Side-chain swaps in a minibinder against a bacterial DUF1722 protein

Target, a bacterial DUF1722 domain-containing protein: MERVFCYRRWRDLTAQGLTRGKLVAFHTAHKLLLMAHSPKHYTEMGQFVAAAKARTPRELEAEYGALFMTALKVKATAKKHVNVMQHILGYLKRDLDAEDKSELLALIGDYHKNLVPLVVPLTLLKHHLARIPVPYIQDQIYLYPHPKELMLRNHV

Starting minibinder: MTEQEKKDNKAIIEFIFNFAIDLVIMFNQKHGPDSKYSPEAREKDFKEMIKILKQLKKIALDLL

In silico complex, binder last:
Amino acid sequence: MERVFCYRRWRDLTAQGLTRGKLVAFHTAHKLLLMAHSPKHYTEMGQFVAAAKARTPRELEAEYGALFMTALKVKATAKKHVNVMQHILGYLKRDLDAEDKSELLALIGDYHKNLVPLVVPLTLLKHHLARIPVPYIQDQIYLYPHPKELMLRNHV
Amino acid sequence: MTEQEKKDNKAIIEFIFNFAIDLVIMFNQKHGPDSKYSPEAREKDFKEMIKILKQLKKIALDLL
Repeated sequence: MERVFCYRRWRDLTAQGLTRGKLVAFHTAHKLLLMAHSPKHYTEMGQFVAAAKARTPRELEAEYGALFMTALKVKATAKKHVNVMQHILGYLKRDLDAEDKSELLALIGDYHKNLVPLVVPLTLLKHHLARIPVPYIQDQIYLYPHPKELMLRNHV
Repeated sequence: MTEQEKKDNKAIIEFIFNFAIDLVIMFNQKHGPDSKYSPEAREKDFKEMIKILKQLKKIALDLL
């Protein structure tokens, strides 16, 4: 189900004509989502995108599309979601005071213990990202999914 | 080199350095609780690595 929204975004992009810049933008927008599914595929796909000039746009479309769909078939677990949230915190923690950092860590821990749903720590993370911009991660699909996509993710 | 090619090259260079920074954060997160390496020393090394990568990104973009 979540993969249907991801596949649709990929098809919409490729229908426009893929460029290396568009591929970079697409991958960047999905990096945290990919990390929540498979950190291994995230790393491999980043290496693929970094070497994009070695391939034609047609090759990029076929090969990246296959990698993208394969990575999303790996199950996003609670532990992987915790890993992603801690990663976001890694960008923020130098600009957060000790109280805010402690509060975020506590909510992430509560999610890991099944005491709160994923949306709880994510909402607080998004609040801090609005105040402390990190351009590379602030416009992530992971943070701002389609509403139906978000409903499906919250059952994890 | 066309304007589109310049734009794409800039995007790729920015991505390479942002991805490198991202990997440093992932590494620090994974190995951050190593009790045998001072948290303060690790934090200092982490900040220095990020600073160097940001400087290299600026240098590479300025060469375009």

All structures and outcomes here are computed, and none has been tested in the laboratory.

Q: The starting design is the first reference, the best so far. What does F15K/I21T, in binder helix 1, do?

A: It is expected to reduce affinity greatly, and no reliable binding pose emerges. Binder F15 rests against target V24, H27, G46, V49 and A50, while I21 only grazes target Y91. A charged lysine probably suits that largely nonpolar patch badly, though the swaps are not tested separately.

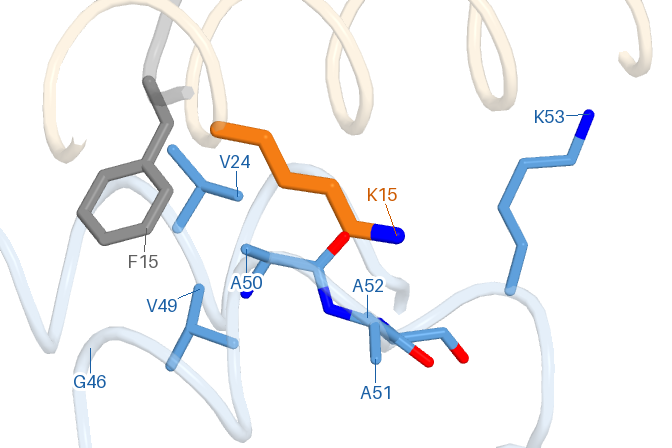
F15K overlaid on the reference pose near target V24, V49 and A50, with the old side chain gray, the new one orange and target residues blue. Dashes in these pictures mark polar contacts in a single prediction; the description keeps to bonds found in a majority of the models.

Q: How does F15Q/F46L fare?

A: It ranks far worse, with no dependable pose. Binder F46, in helix 2, merely brushes target R94, so suspicion falls on F15. Glutamine is uncharged but still offers a polar amide in place of a broad nonpolar ring.

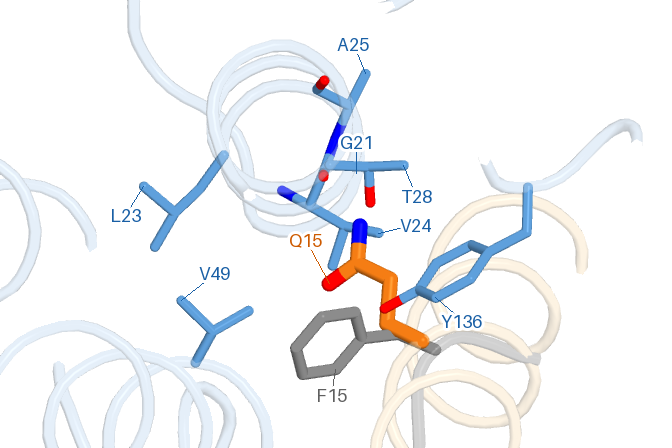
F15Q overlaid on the reference pose near target V24 and V49.

Q: What follows from F19D/E43Q?

A: This variant is a much poorer predicted binder and cannot be placed with confidence. Binder F19, a turn beyond F15, covers target Y42, T43, G46 and Q47, whereas E43 hardly reaches target K93 and R94. A short, charged aspartate probably cannot replace that coverage.

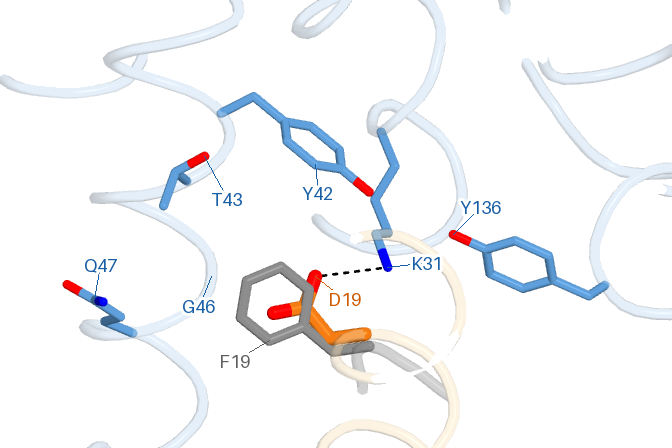
F19D with target Y42, T43, G46 and Q47.

Q: And D8Y/I21V?

A: It comes out far behind in the prediction, without a trustworthy pose. Binder D8 lies against target R20 and hydrogen-bonds to the backbone of target G21. Tyrosine may be too bulky there and lacks a charge to complement arginine, although trimming I21 could also contribute.

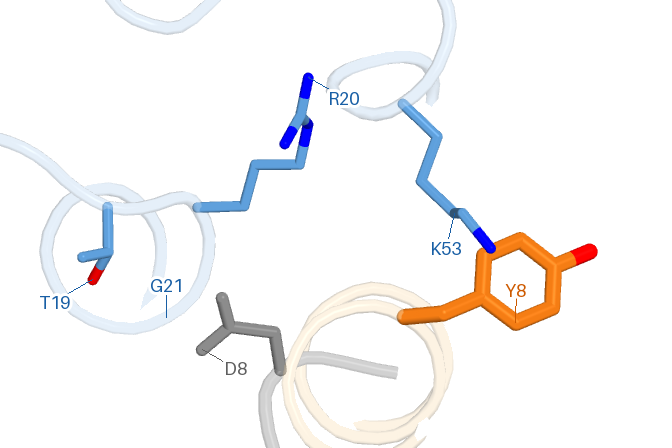
D8Y overlaid on the reference pose near target R20 and G21.

Q: What is the effect of D22E/E43K?

A: It ranks worse. Binder D22 forms a salt bridge with target K31 and hydrogen bonds with target Y42, H87 and Y91. Glutamate keeps most of these but trades Y91 for Y136, and binder Q29 loses target Q86. The longer acid may fit this polar cluster less well, or K43, which makes no steady contact, may be disfavored near target K93 and R94.

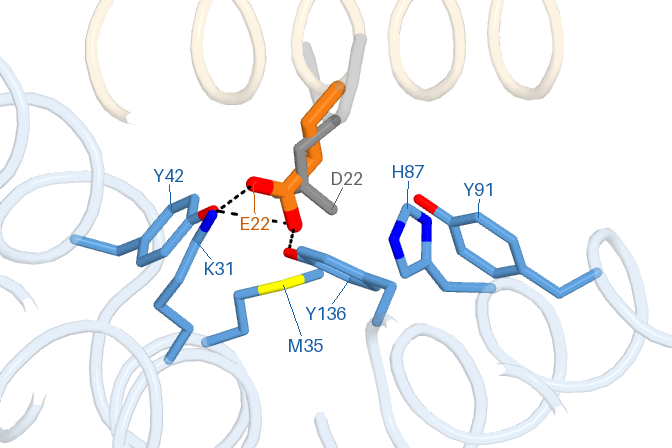
D22E with target K31, Y42, H87, Y91 and Y136.

Q: How does I25Q/I59N compare?

A: It is a much better predicted binder and becomes the reference. Binder Q25 lies against target H87, G90 and Y91, as isoleucine did. In helix 2, N59 meets target A50 and A51, where I59 had no steady partner.

Binder I21, I52 and L63 gain target Y91, Q47 and K53, respectively. Binder N9 and I12 lose their hold on target K53, and binder K47 leaves the like-charged target R94. Helix 2 seems to settle more favorably, but neither swap can be credited alone.

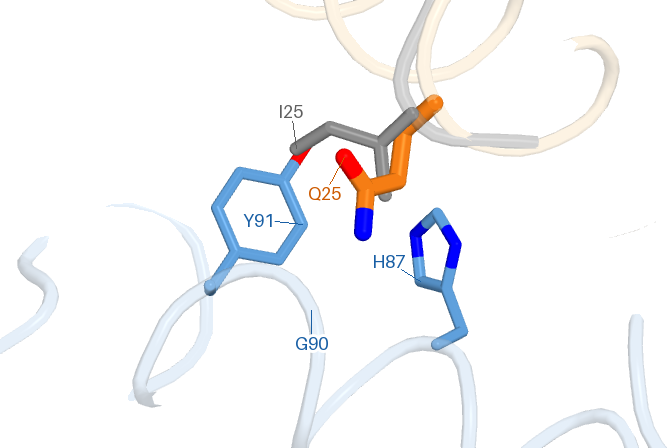
I25Q with target H87, G90 and Y91.

Q: What happens with F15L/F19M?

A: Predicted affinity falls sharply, and the pose becomes uncertain. Both new side chains are hydrophobic, which suggests that the target surface from V24 to Y42 and G46 needs the size or flat shape of at least one of the rings.

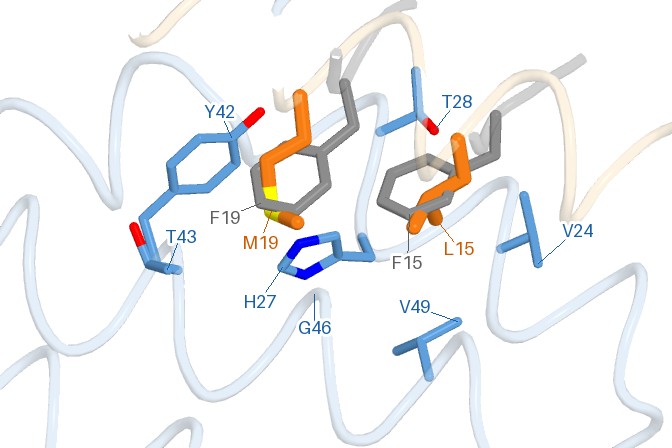
F15L/F19M with target V24, H27, Y42, G46 and V49.

Q: Where does N18D/M26Q land?

A: It lands far behind in the prediction, with a shifted pose. Binder N18 touches target Y136, but D18 does not. M26 lies against target M35 and Y42, while Q26 meets target H87 instead. Binder D22 loses its salt bridge to target K31, and I21 and I52 lose their contacts. A polar amide may suit the methionine's site poorly, or a second acid near D22 may disturb the fit.

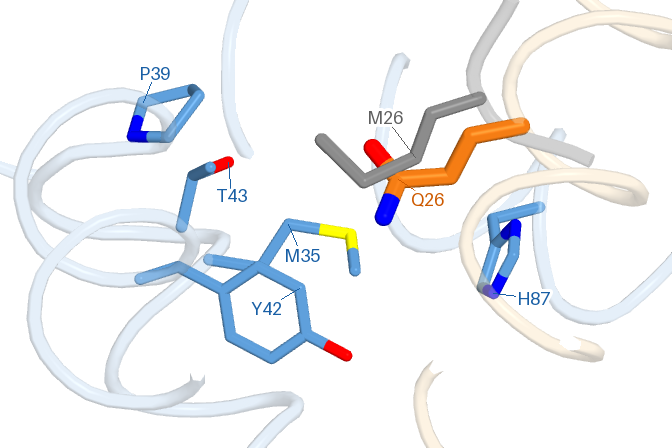
M26Q with target M35, Y42 and H87.

Q: What does E5R/I12F do?

A: It ranks far worse and yields no convincing pose. Binder E5 has no steady target contact, and I12 sits against target R20. Phenylalanine could crowd that spot, or the added positive charge could be unwelcome near R20.

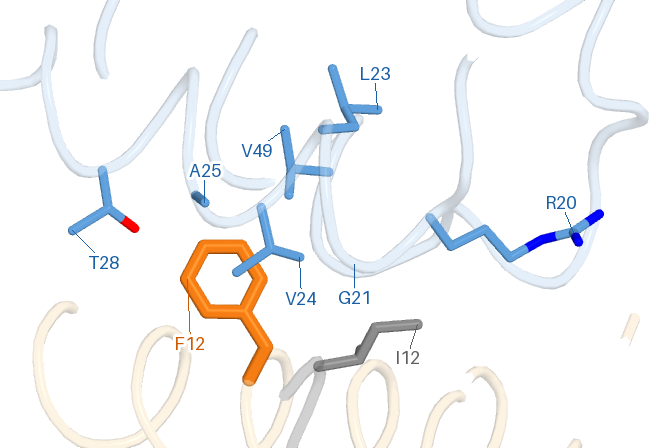
I12F overlaid on the reference pose near target R20, G21 and V24.

Q: How about F15V/F19A?

A: It is expected to reduce affinity greatly, and no pose is well supported. Valine and alanine are far smaller than the rings they replace, so they probably leave much of the surface around target V24, Y42 and G46 uncovered.

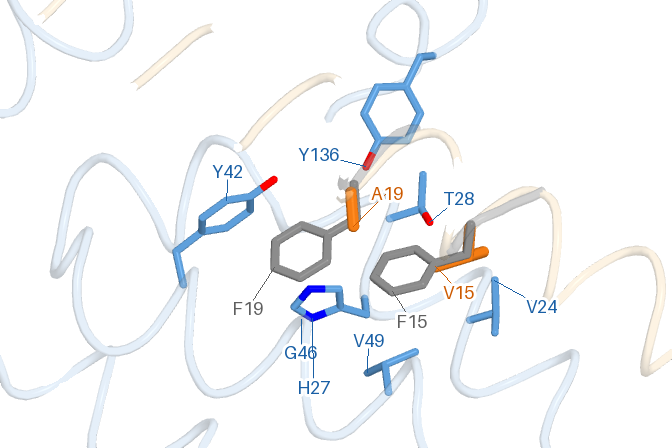
F15V/F19A overlaid on the reference pose near target V24, Y42, G46 and V49.

Q: What comes of F15L/Q25W?

A: This is a far poorer predicted binder, lacking a reliable pose. Keeping binder F19 does not rescue it. Leucine may underfill the F15 site, but tryptophan could also be too large against target H87, G90 and Y91.

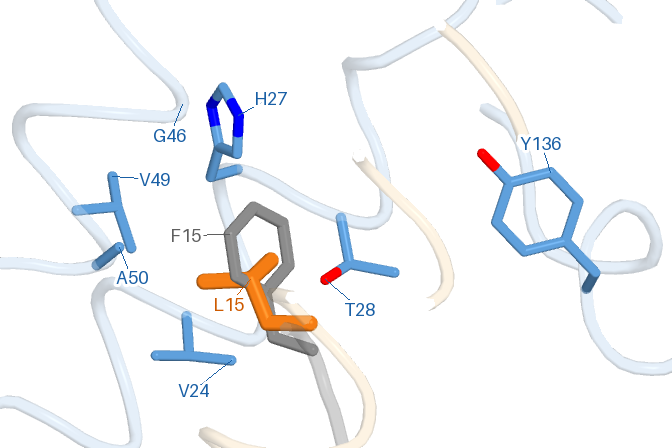
F15L with target V24, H27, V49 and A50.

Q: How does M26F/I52M perform?

A: It comes out far behind in the prediction. Binder F26 keeps target M35 but exchanges Y42 for N83, and M52 loses isoleucine's contact with target Q47. Q25 gains a hydrogen bond to the target G90 backbone, but I21, D22 and N59 lose packing against target Y91, H87 and A51, respectively. The rigid ring may fit less well than flexible methionine, though the helix 2 swap could share responsibility.

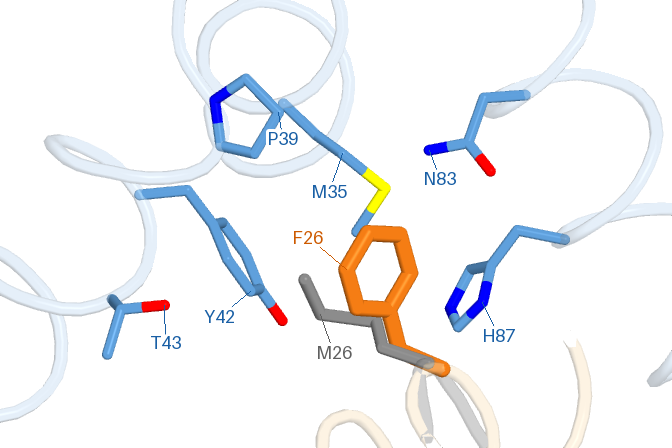
M26F with target M35, Y42 and N83.

Q: What about N18I/I52S?

A: It ranks worse. Binder I18 still touches target Y136, but the small S52 has no steady contact. Losing target Q47, as M52 also does, is a plausible cause, though neither variant isolates it.

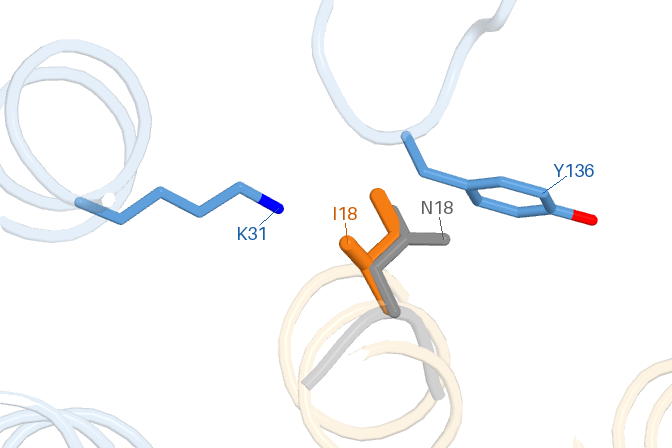
N18I with target K31 and Y136.

Q: What does N9D/I21K bring?

A: It is expected to enhance affinity, and it becomes the reference. Binder N9 only skims target K53, whereas D9 forms a salt bridge with it. K21 gives up isoleucine's contact with target Y91. Binder D22 gains target M35 and Q25 gains a hydrogen bond to target H87, while Q29 loses one to target N83 and N59 leaves target A51. The new charge pair is the likeliest benefit, although K21 may also contribute.

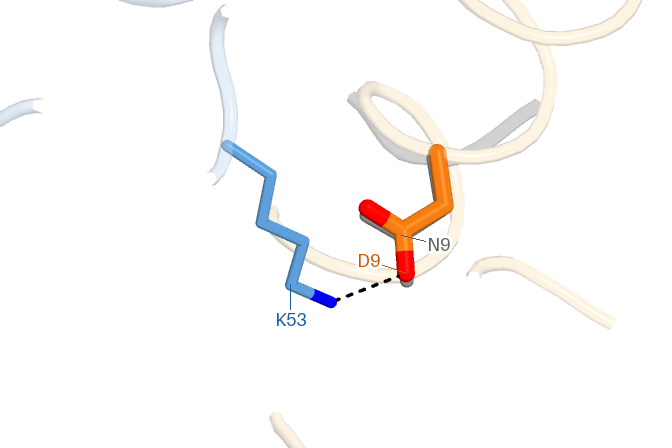
N9D with target K53.

Q: What is the result of L23F/L56S?

A: It is a much poorer predicted binder. Binder L23 barely reaches target T43, while F23 presses against target Y42 and T43. S56 loses leucine's light touch on target A50. Despite gains elsewhere, including a salt bridge from binder E43 to target R94, Q25 loses its hydrogen bonds to target H87 and D22 leaves target M35. The ring may displace these neighbors, or serine may weaken the binder's own core.

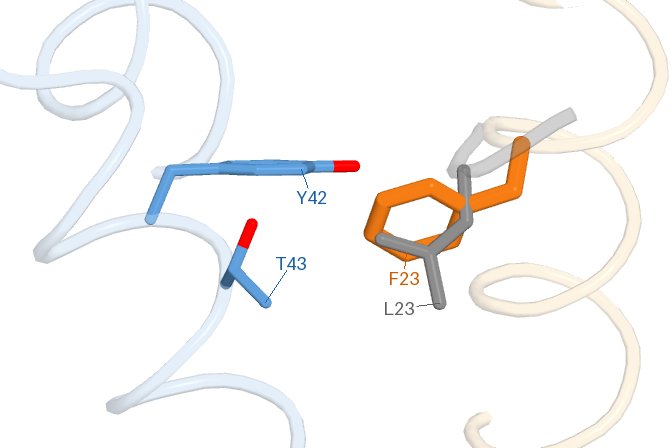
L23F with target Y42 and T43.

Q: And D8S/A11S?

A: It ranks worse. Binder S8 only grazes target R20 and G21, losing aspartate's hydrogen bond to the G21 backbone. S11, like alanine, makes only glancing contact near target V24, and binder D22 loses target M35. Together with D8Y, this suggests that position 8 favors a short acid.

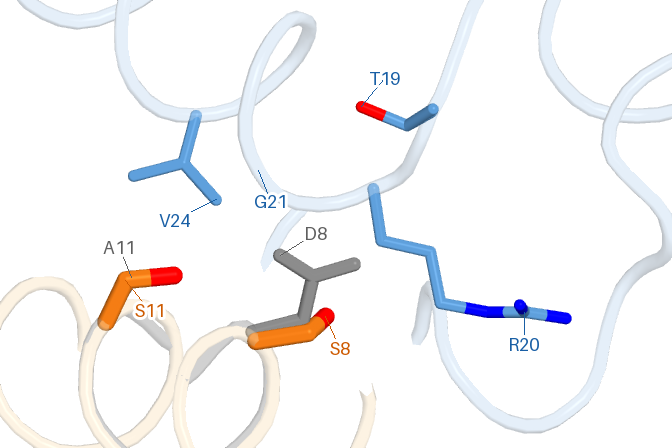
D8S/A11S with target R20, G21 and V24.

The best design overall carries N9D/I21K/I25Q/I59N. It ranks far better than the start, and its interface is predicted with confidence.

Final sequence: MTEQEKKDDKAIIEFIFNFAKDLVQMFNQKHGPDSKYSPEAREKDFKEMIKILKQLKKNALDLL

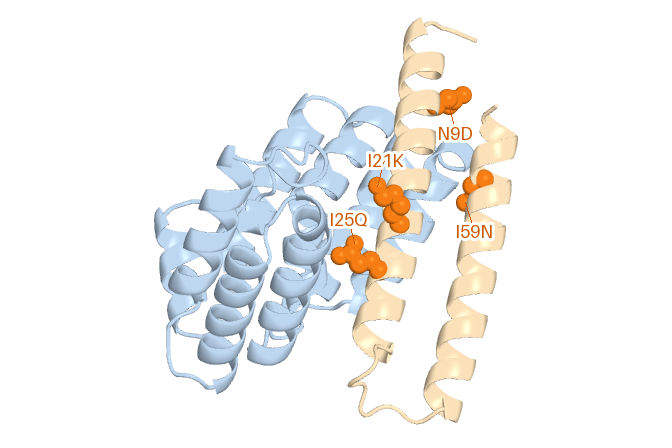
The final complex, with the target pale blue, the binder pale orange and side chains that differ from the start as orange spheres.

Since the swaps all come in pairs, preferences at single positions remain inferences. The predictions favor a helix 1 with aromatic F15 and F19 covering the target surface around V24, Y42, G46 and A50, flanked by aliphatic I12 and I16. They favor short acids at binder 8, beside target R20 and G21, at 9, opposite target K53, and at 22, among target K31, Y42, H87, Y91 and Y136.

Binder N18 touches target Y136, flexible M26 lies against target P39 and Y42, and the amides Q25 and Q29 hydrogen-bond around target H87. In helix 2, I52, N59 and L63 add contacts with target Q47, A50 and K53. The predictions argue against smaller or polar residues at binder 15 and 19, against lengthening D22 or replacing D8 or I52, and against new aromatic bulk at 12, 23, 25 or 26.